# Reading a minibinder's interface, change by change

The target is a dinitrogenase iron-molybdenum cofactor biosynthesis domain-containing protein from Thermotogota: MKVLVTAEGDTAQASVCGRLARAPYFLIYDTQTEQWTSYANPYQQEHGMGSRFAQFAAQKGVQVVLGAAPGPNAKAALDTLGIKFALATGVTAQEALSQYLATHA

The starting design is a 78-residue minibinder: DPFLDGAFDWFLEVAREELGEPLTPRTRRAMQREFFRRMRRALRRHGGLIPGEELERIARRHARDPAFRRAVERLARQ

The site centres on the target strand from K84 to A88, with neighbouring loops and helices. The binder lays a short strand alongside it and brings its own helices up around that pairing. All structures and binding effects here are computed, not measured.

The working design is the best so far, initially the starting one. Changed positions always belong to the binder.

## 1. Position 3

F3, in the binder's first helix, rests against target V16, C17, G18, A68 and L87 to T89. Does F to H at position 3 reduce predicted affinity?

Result: No, predicted affinity seems steady, and F stays. Histidine covers less surface but hydrogen-bonds to the target backbone at G18 and A88, perhaps offsetting the lost packing.

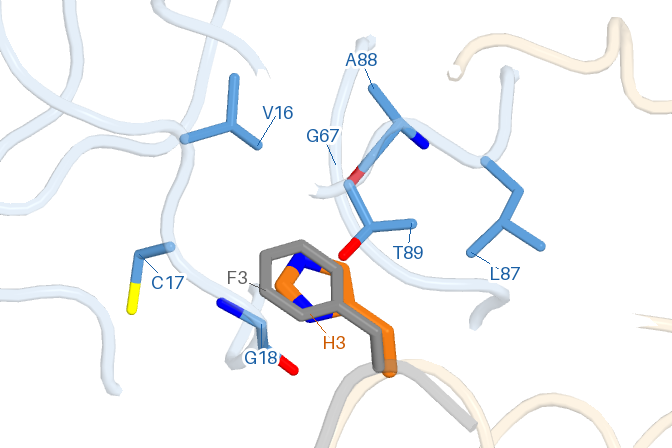
F to H at position 3 near target G18 and A88, with the old side chain gray, the new one orange and target residues blue. Throughout, dashed lines are the polar contacts of just the one model drawn; the description keeps to bonds found in a majority of the models.

## 2. Positions 3 and 51

P51, in the binder's strand, only grazes target F85, A86 and H104. Would you expect P to L at position 51, with F to H at position 3, to help engagement?

Result: No, modelled engagement seems unaffected, and neither is kept. L51 reaches target Y100 and H104, while H3 adds a hydrogen bond to T89. Extra contacts need not bring a gain.

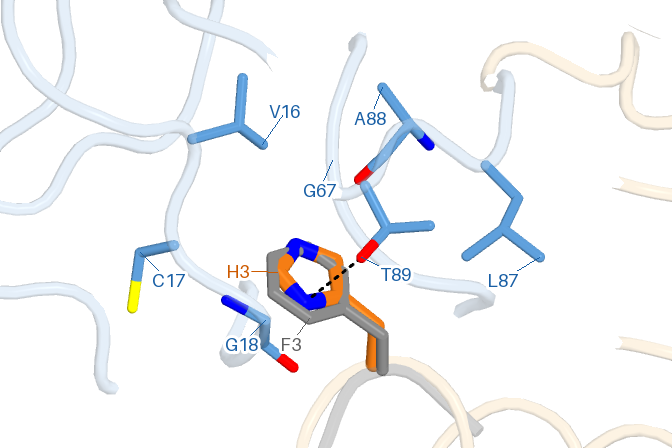
F to H at position 3, with target C17, G18, A88 and T89.

## 3. Position 55

L55, in the binder's third helix, leans on target F85. With L to P at position 55, is predicted binding tighter or looser?

Result: Much looser in the prediction, so L stays. No reliable bound arrangement emerges. Proline lacks a backbone NH and leucine's reach, so it probably disturbs both the helix and the packing.

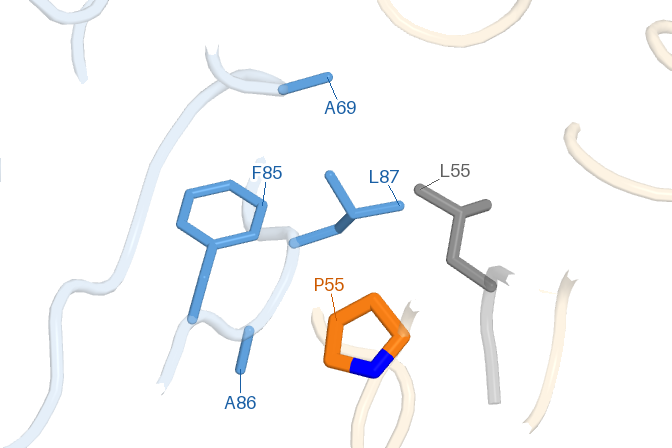
L to P at position 55, with target F85 and L87.

## 4. Position 50

The binder's I50 pairs with target L87, backbone to backbone. Is I to V at position 50 a predicted improvement?

Result: No, it comes out roughly equal, and I stays. The hydrogen bond survives, as one might expect when one strand-friendly side chain replaces another.

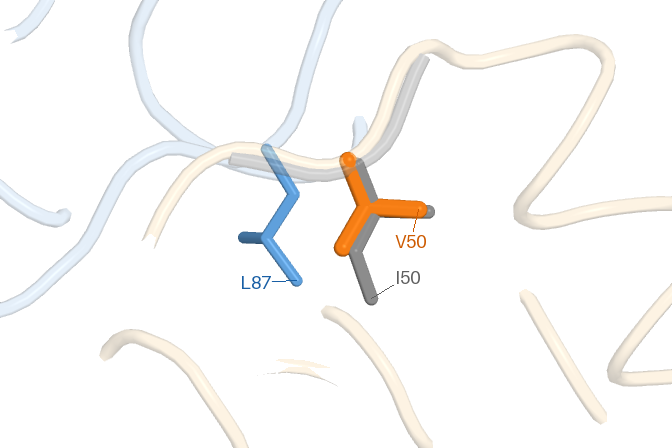
I to V at position 50, with target L87.

## 5. Position 51

Recall that P51 makes only light contact near target A86. Does P to F at position 51 weaken the modelled interaction?

Result: Yes, the modelled interaction weakens, and P stays. The ring meets target A86, Y100, T103 and H104, but binder L49 loses Y100. This large ring may crowd out its neighbour.

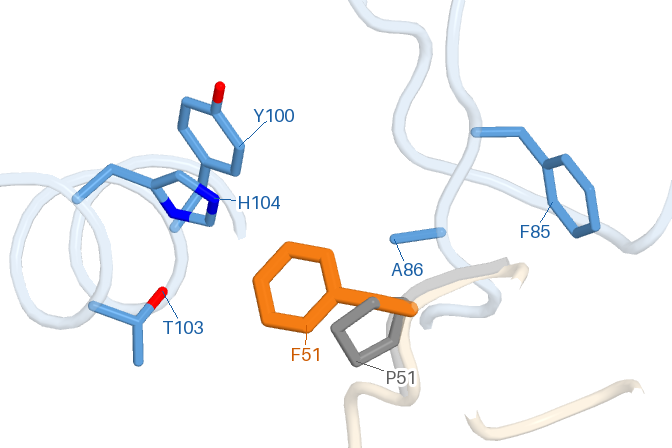
P to F at position 51, with target A86, Y100, T103 and H104.

## 6. Positions 2, 3 and 13

P2 and F3 both touch target G18, while E13 skims P72. Do P to A at position 2, F to H at position 3 and E to A at position 13 reduce predicted affinity?

Result: No, it seems steady, and none is kept. A2 hardly reaches G18, A13 has no lasting contact, and H3 again bonds to the target backbone. The original P2 and E13 side chains probably contribute little.

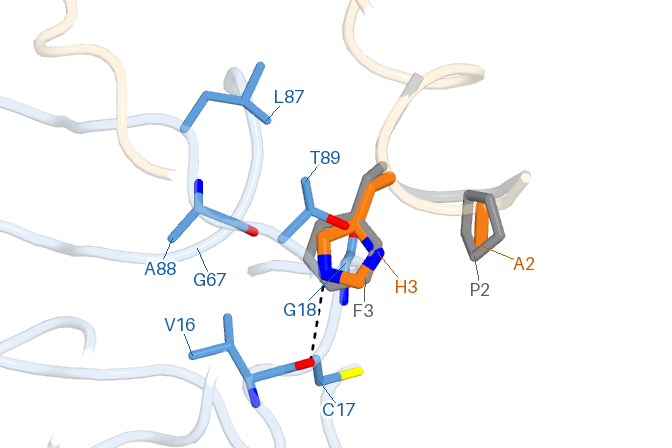
P to A at position 2 and F to H at position 3, with target C17, G18 and T89.

## 7. Position 52

G52 opens the binder's third helix and shares a backbone hydrogen bond with target F85. Would you expect G to Y at position 52 to help engagement?

Result: No, it is predicted to hinder engagement severely, and G stays. The complex cannot be modelled with confidence. Backbones this close may leave no room for a side chain.

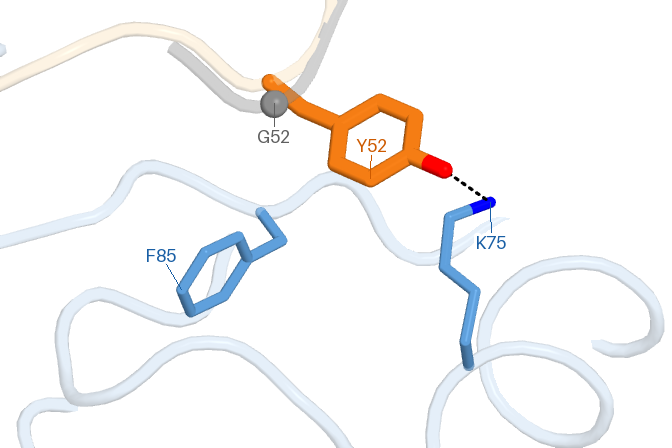
G to Y at position 52, with target K75 and F85.

## 8. Position 3

Return to F3, spread between the target's V16 to G18 loop and L87 to T89. With F to I at position 3, is predicted binding tighter or looser?

Result: Neither; predicted affinity about matches the working design, which stands. Isoleucine retains C17, G18, L87 and T89, suggesting that this patch does not require a ring.

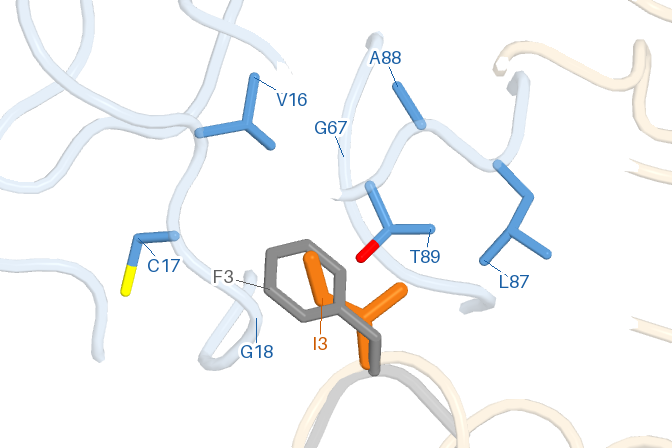
F to I at position 3, with target C17, G18, L87 and T89.

## 9. Position 48

G48, in the loop before the binder's strand, hydrogen-bonds to the backbone of target T89. Is G to H at position 48 a predicted improvement?

Result: No, roughly equal, so G stays. Histidine preserves that bond, adds another to T89 and touches V91, while the salt bridge from binder E53 to target K84 disappears. This glycine site apparently has room to spare.

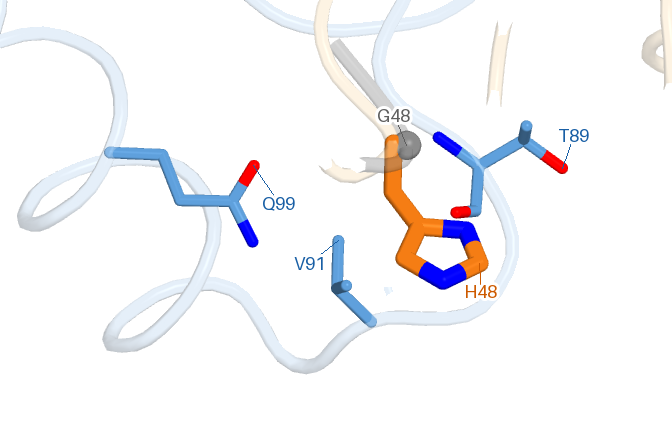
G to H at position 48, with target T89, V91 and Q99.

## 10. Positions 6 and 48

G6, in the first helix, brushes target A69, and G48 bonds to T89. Do G to M at position 6 and G to L at position 48 weaken the modelled interaction?

Result: Yes, greatly; the prediction finds no dependable complex, and both glycines stay. Since position 48 accepts histidine, crowding at position 6 is a reasonable suspect, though leucine may also be at fault.

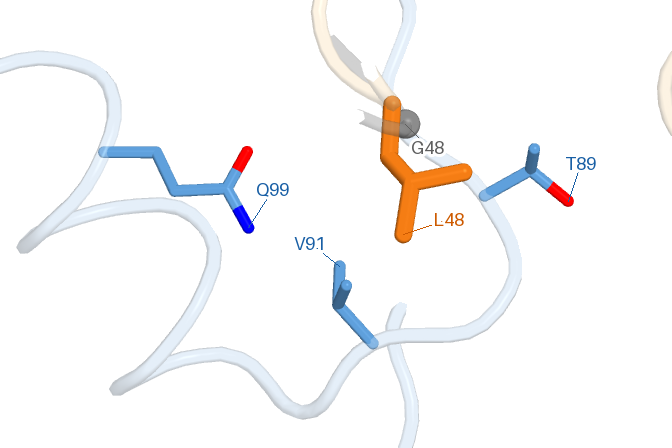
G to L at position 48, with target T89, V91 and Q99.

## 11. Positions 6 and 53

G6 lies near target A69, and E53, in the third helix, forms a salt bridge with K84. Do G to L at position 6 and E to D at position 53 reduce predicted affinity?

Result: Yes, it seems to decrease, and both are dropped. L6 only skims G18, A68 and A69, and the shorter D53 loses the bridge. Variant 9 loses that bridge without a net cost, which hints at bulk at position 6 without isolating it.

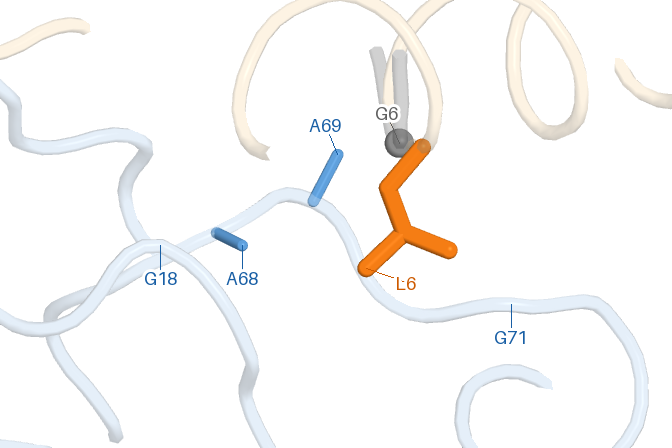
G to L at position 6, with target G18, A68 and A69.

## 12. Positions 43 and 52

L43, in the second helix, sits against target L87 and T89, while G52 bonds to F85. Would you expect L to Y at position 43 and G to N at position 52 to help engagement?

Result: No, they are predicted to hinder it badly, and neither is kept. No credible binding geometry appears. This again fits a need for glycine at 52, although tyrosine at 43 could also obstruct the fit.

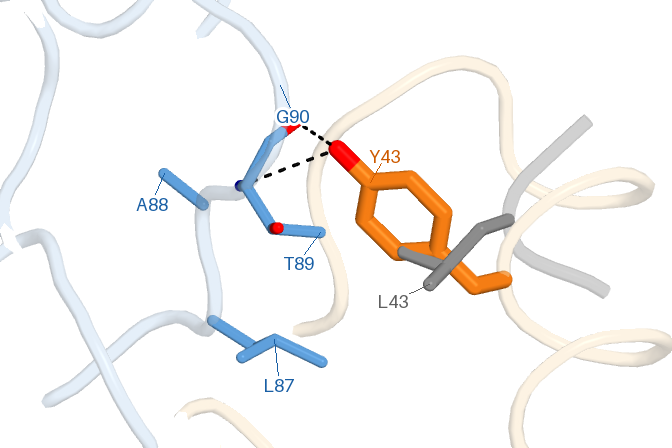
L to Y at position 43, with target L87, A88 and T89.

## 13. Positions 13 and 51

E13 just reaches target P72, and P51 lightly touches F85, A86 and H104. With E to M at position 13 and P to H at position 51, is predicted binding tighter or looser?

Result: Tighter in the prediction, and both enter the working design. M13 lies against P72 and K75, while binder W10 loses K75. H51 contacts Y100 and hydrogen-bonds to T103; unlike phenylalanine there, it leaves L49 on Y100. Either the nonpolar packing or the polar ring could explain the gain.

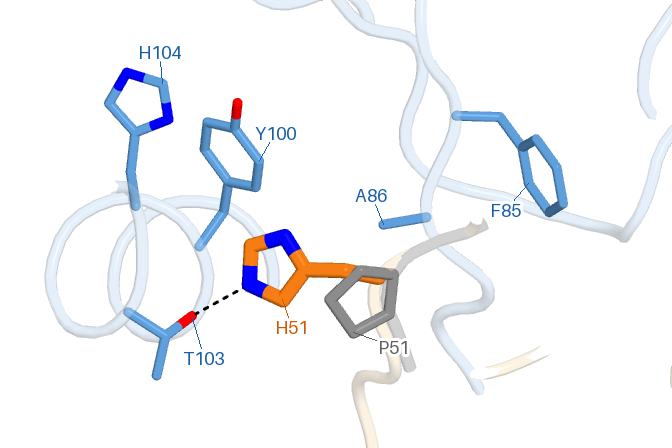
P to H at position 51, with target Y100, T103 and H104.

## 14. Positions 3 and 48

F3 still covers the patch around target G18, and G48 still bonds to T89. Are F to L at position 3 and G to N at position 48 a predicted improvement?

Result: No, roughly equal, so neither is kept. L3 touches G18, A68, L87 and T89. N48 adds hydrogen bonds to T89 and Q99, but binder L49 loses A88 and Q99, so gains and losses may cancel.

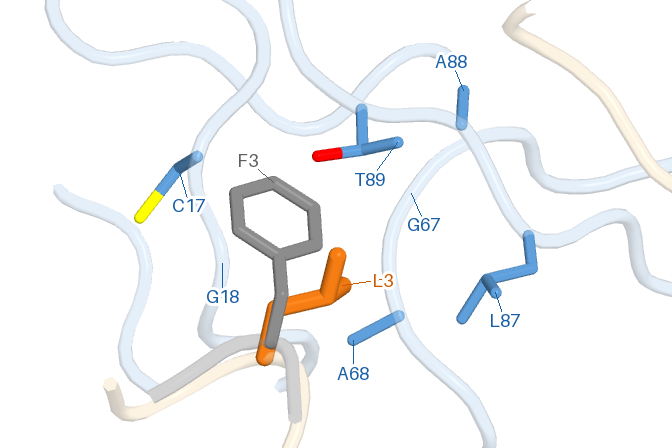
F to L at position 3, with target G18, A68, L87 and T89.

## 15. Position 10

W10, in the first helix, now rests on target A69, P70 and F85. Does W to F at position 10 weaken the modelled interaction?

Result: No, the modelled interaction tightens, and F10 is carried forward. It keeps those partners and adds K75, which also forms a salt bridge with binder E56. The smaller ring probably fits this nonpolar patch more comfortably.

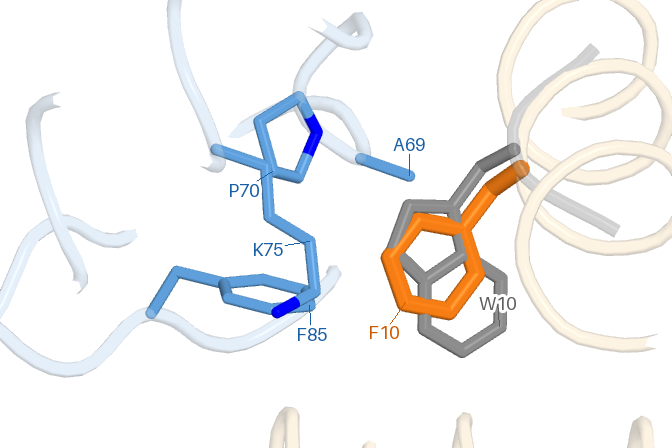
W to F at position 10, with target A69, P70, K75 and F85.

## 16. Position 2

P2, at the start of the first helix, touches target G18. Does P to E at position 2 reduce predicted affinity?

Result: No, it seems steady, and P stays. Glutamate forms a salt bridge with R19, but binder F3 gives up V16 and C17 while gaining L87. That shift may offset the charge pair.

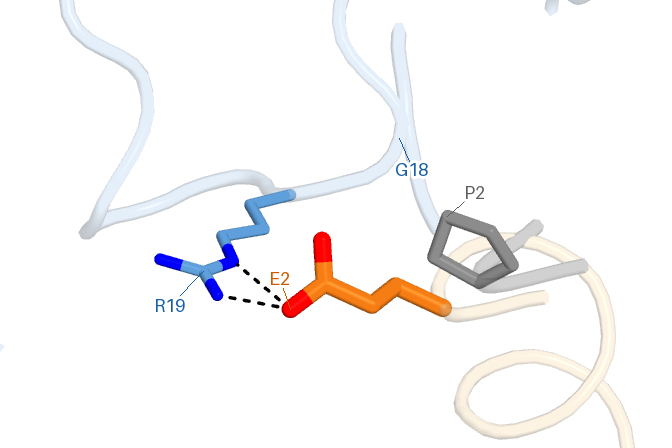
P to E at position 2, with target G18 and R19.

## 17. Position 13

M13 lies against target P72 and K75. Would you expect M to V at position 13 to help engagement?

Result: No, modelled engagement seems unaffected, and M stays. Valine keeps only P72, so methionine's reach to K75 appears dispensable.

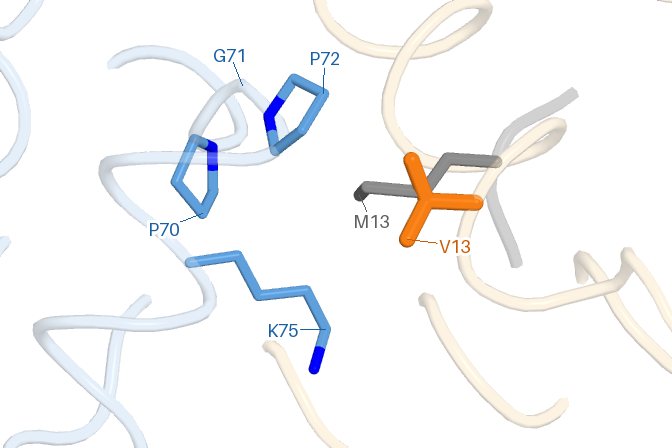
M to V at position 13, with target P72 and K75.

## 18. Positions 49 and 51

L49, in the binder's strand, nestles among target L66, A86, A88, A96, Q99 and Y100, while H51 bonds to T103. With L to F at position 49 and H to L at position 51, is predicted binding tighter or looser?

Result: Neither; the prediction is about level, and the working design stands. F49 keeps A86, A88, Q99 and Y100, while L51 touches Y100 and H104 without the T103 bond. Both changes may be neutral, or one may mask the other.

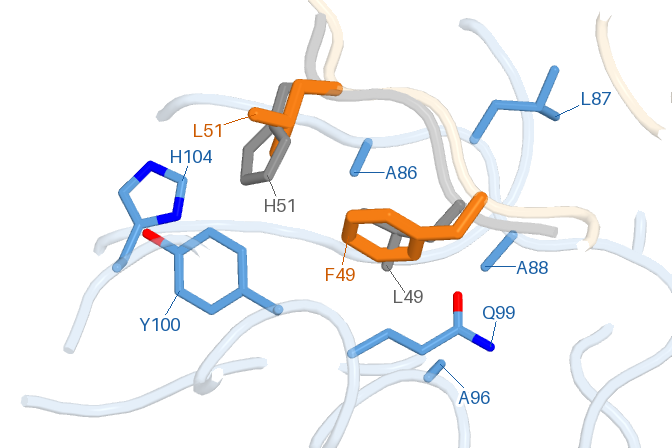
L to F at position 49 and H to L at position 51, with target A86, A88, Y100 and H104.

## 19. Positions 2, 42 and 49

P2 touches target G18, A42 in the second helix has no lasting target contact, and L49 sits between the target's strand and Y100. Are P to E at position 2, A to I at position 42 and L to F at position 49 a predicted improvement?

Result: Yes, a predicted improvement, and all three are kept. E2 bridges to R19, despite the like charge of target E8 nearby. F49 keeps leucine's partners except A96, this time with H51 alongside. I42 stays off the target, so contacts cannot explain any role it has. No single change can claim the gain.

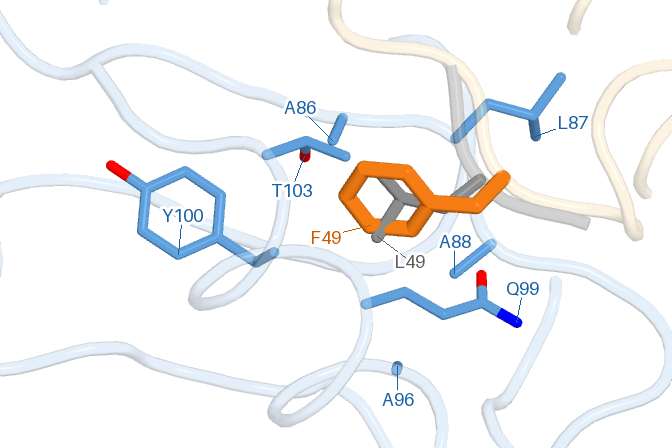
L to F at position 49, with target A86, A88, Q99 and Y100.

## What the target wants

Variant 19 is the best overall, predicted to bind far better than the start, with a confidently modelled interface: DEFLDGAFDFFLMVAREELGEPLTPRTRRAMQREFFRRMRRILRRHGGFIHGEELERIARRHARDPAFRRAVERLARQ

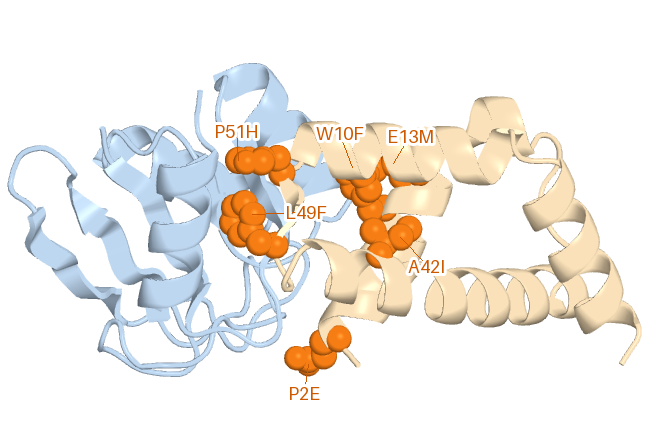
The final complex, with the target pale blue, the binder pale orange and side chains that differ from the start as orange spheres.

The predictions favor preserving the backbone pairing of binder positions 48, 50 and 52 with target T89, L87 and F85. Around it they favor nonpolar packing: leucine at 43 and 55, leucine or phenylalanine at 49, and phenylalanine over tryptophan at 10, the only gain traced to a single change.

Methionine at 13 with histidine at 51 is favored as a pair, as is the trio of glutamate at 2, isoleucine at 42 and phenylalanine at 49. There is latitude too: position 3 accepts F, H, I or L, position 48 takes G, H or N, and valine serves at 13 and 50.

The predictions argue against proline at 55, phenylalanine at 51 and replacing glycine at 52. Bulk at 6 also looks risky, though it appears only alongside other changes. An added hydrogen bond or salt bridge does not by itself promise better predicted binding.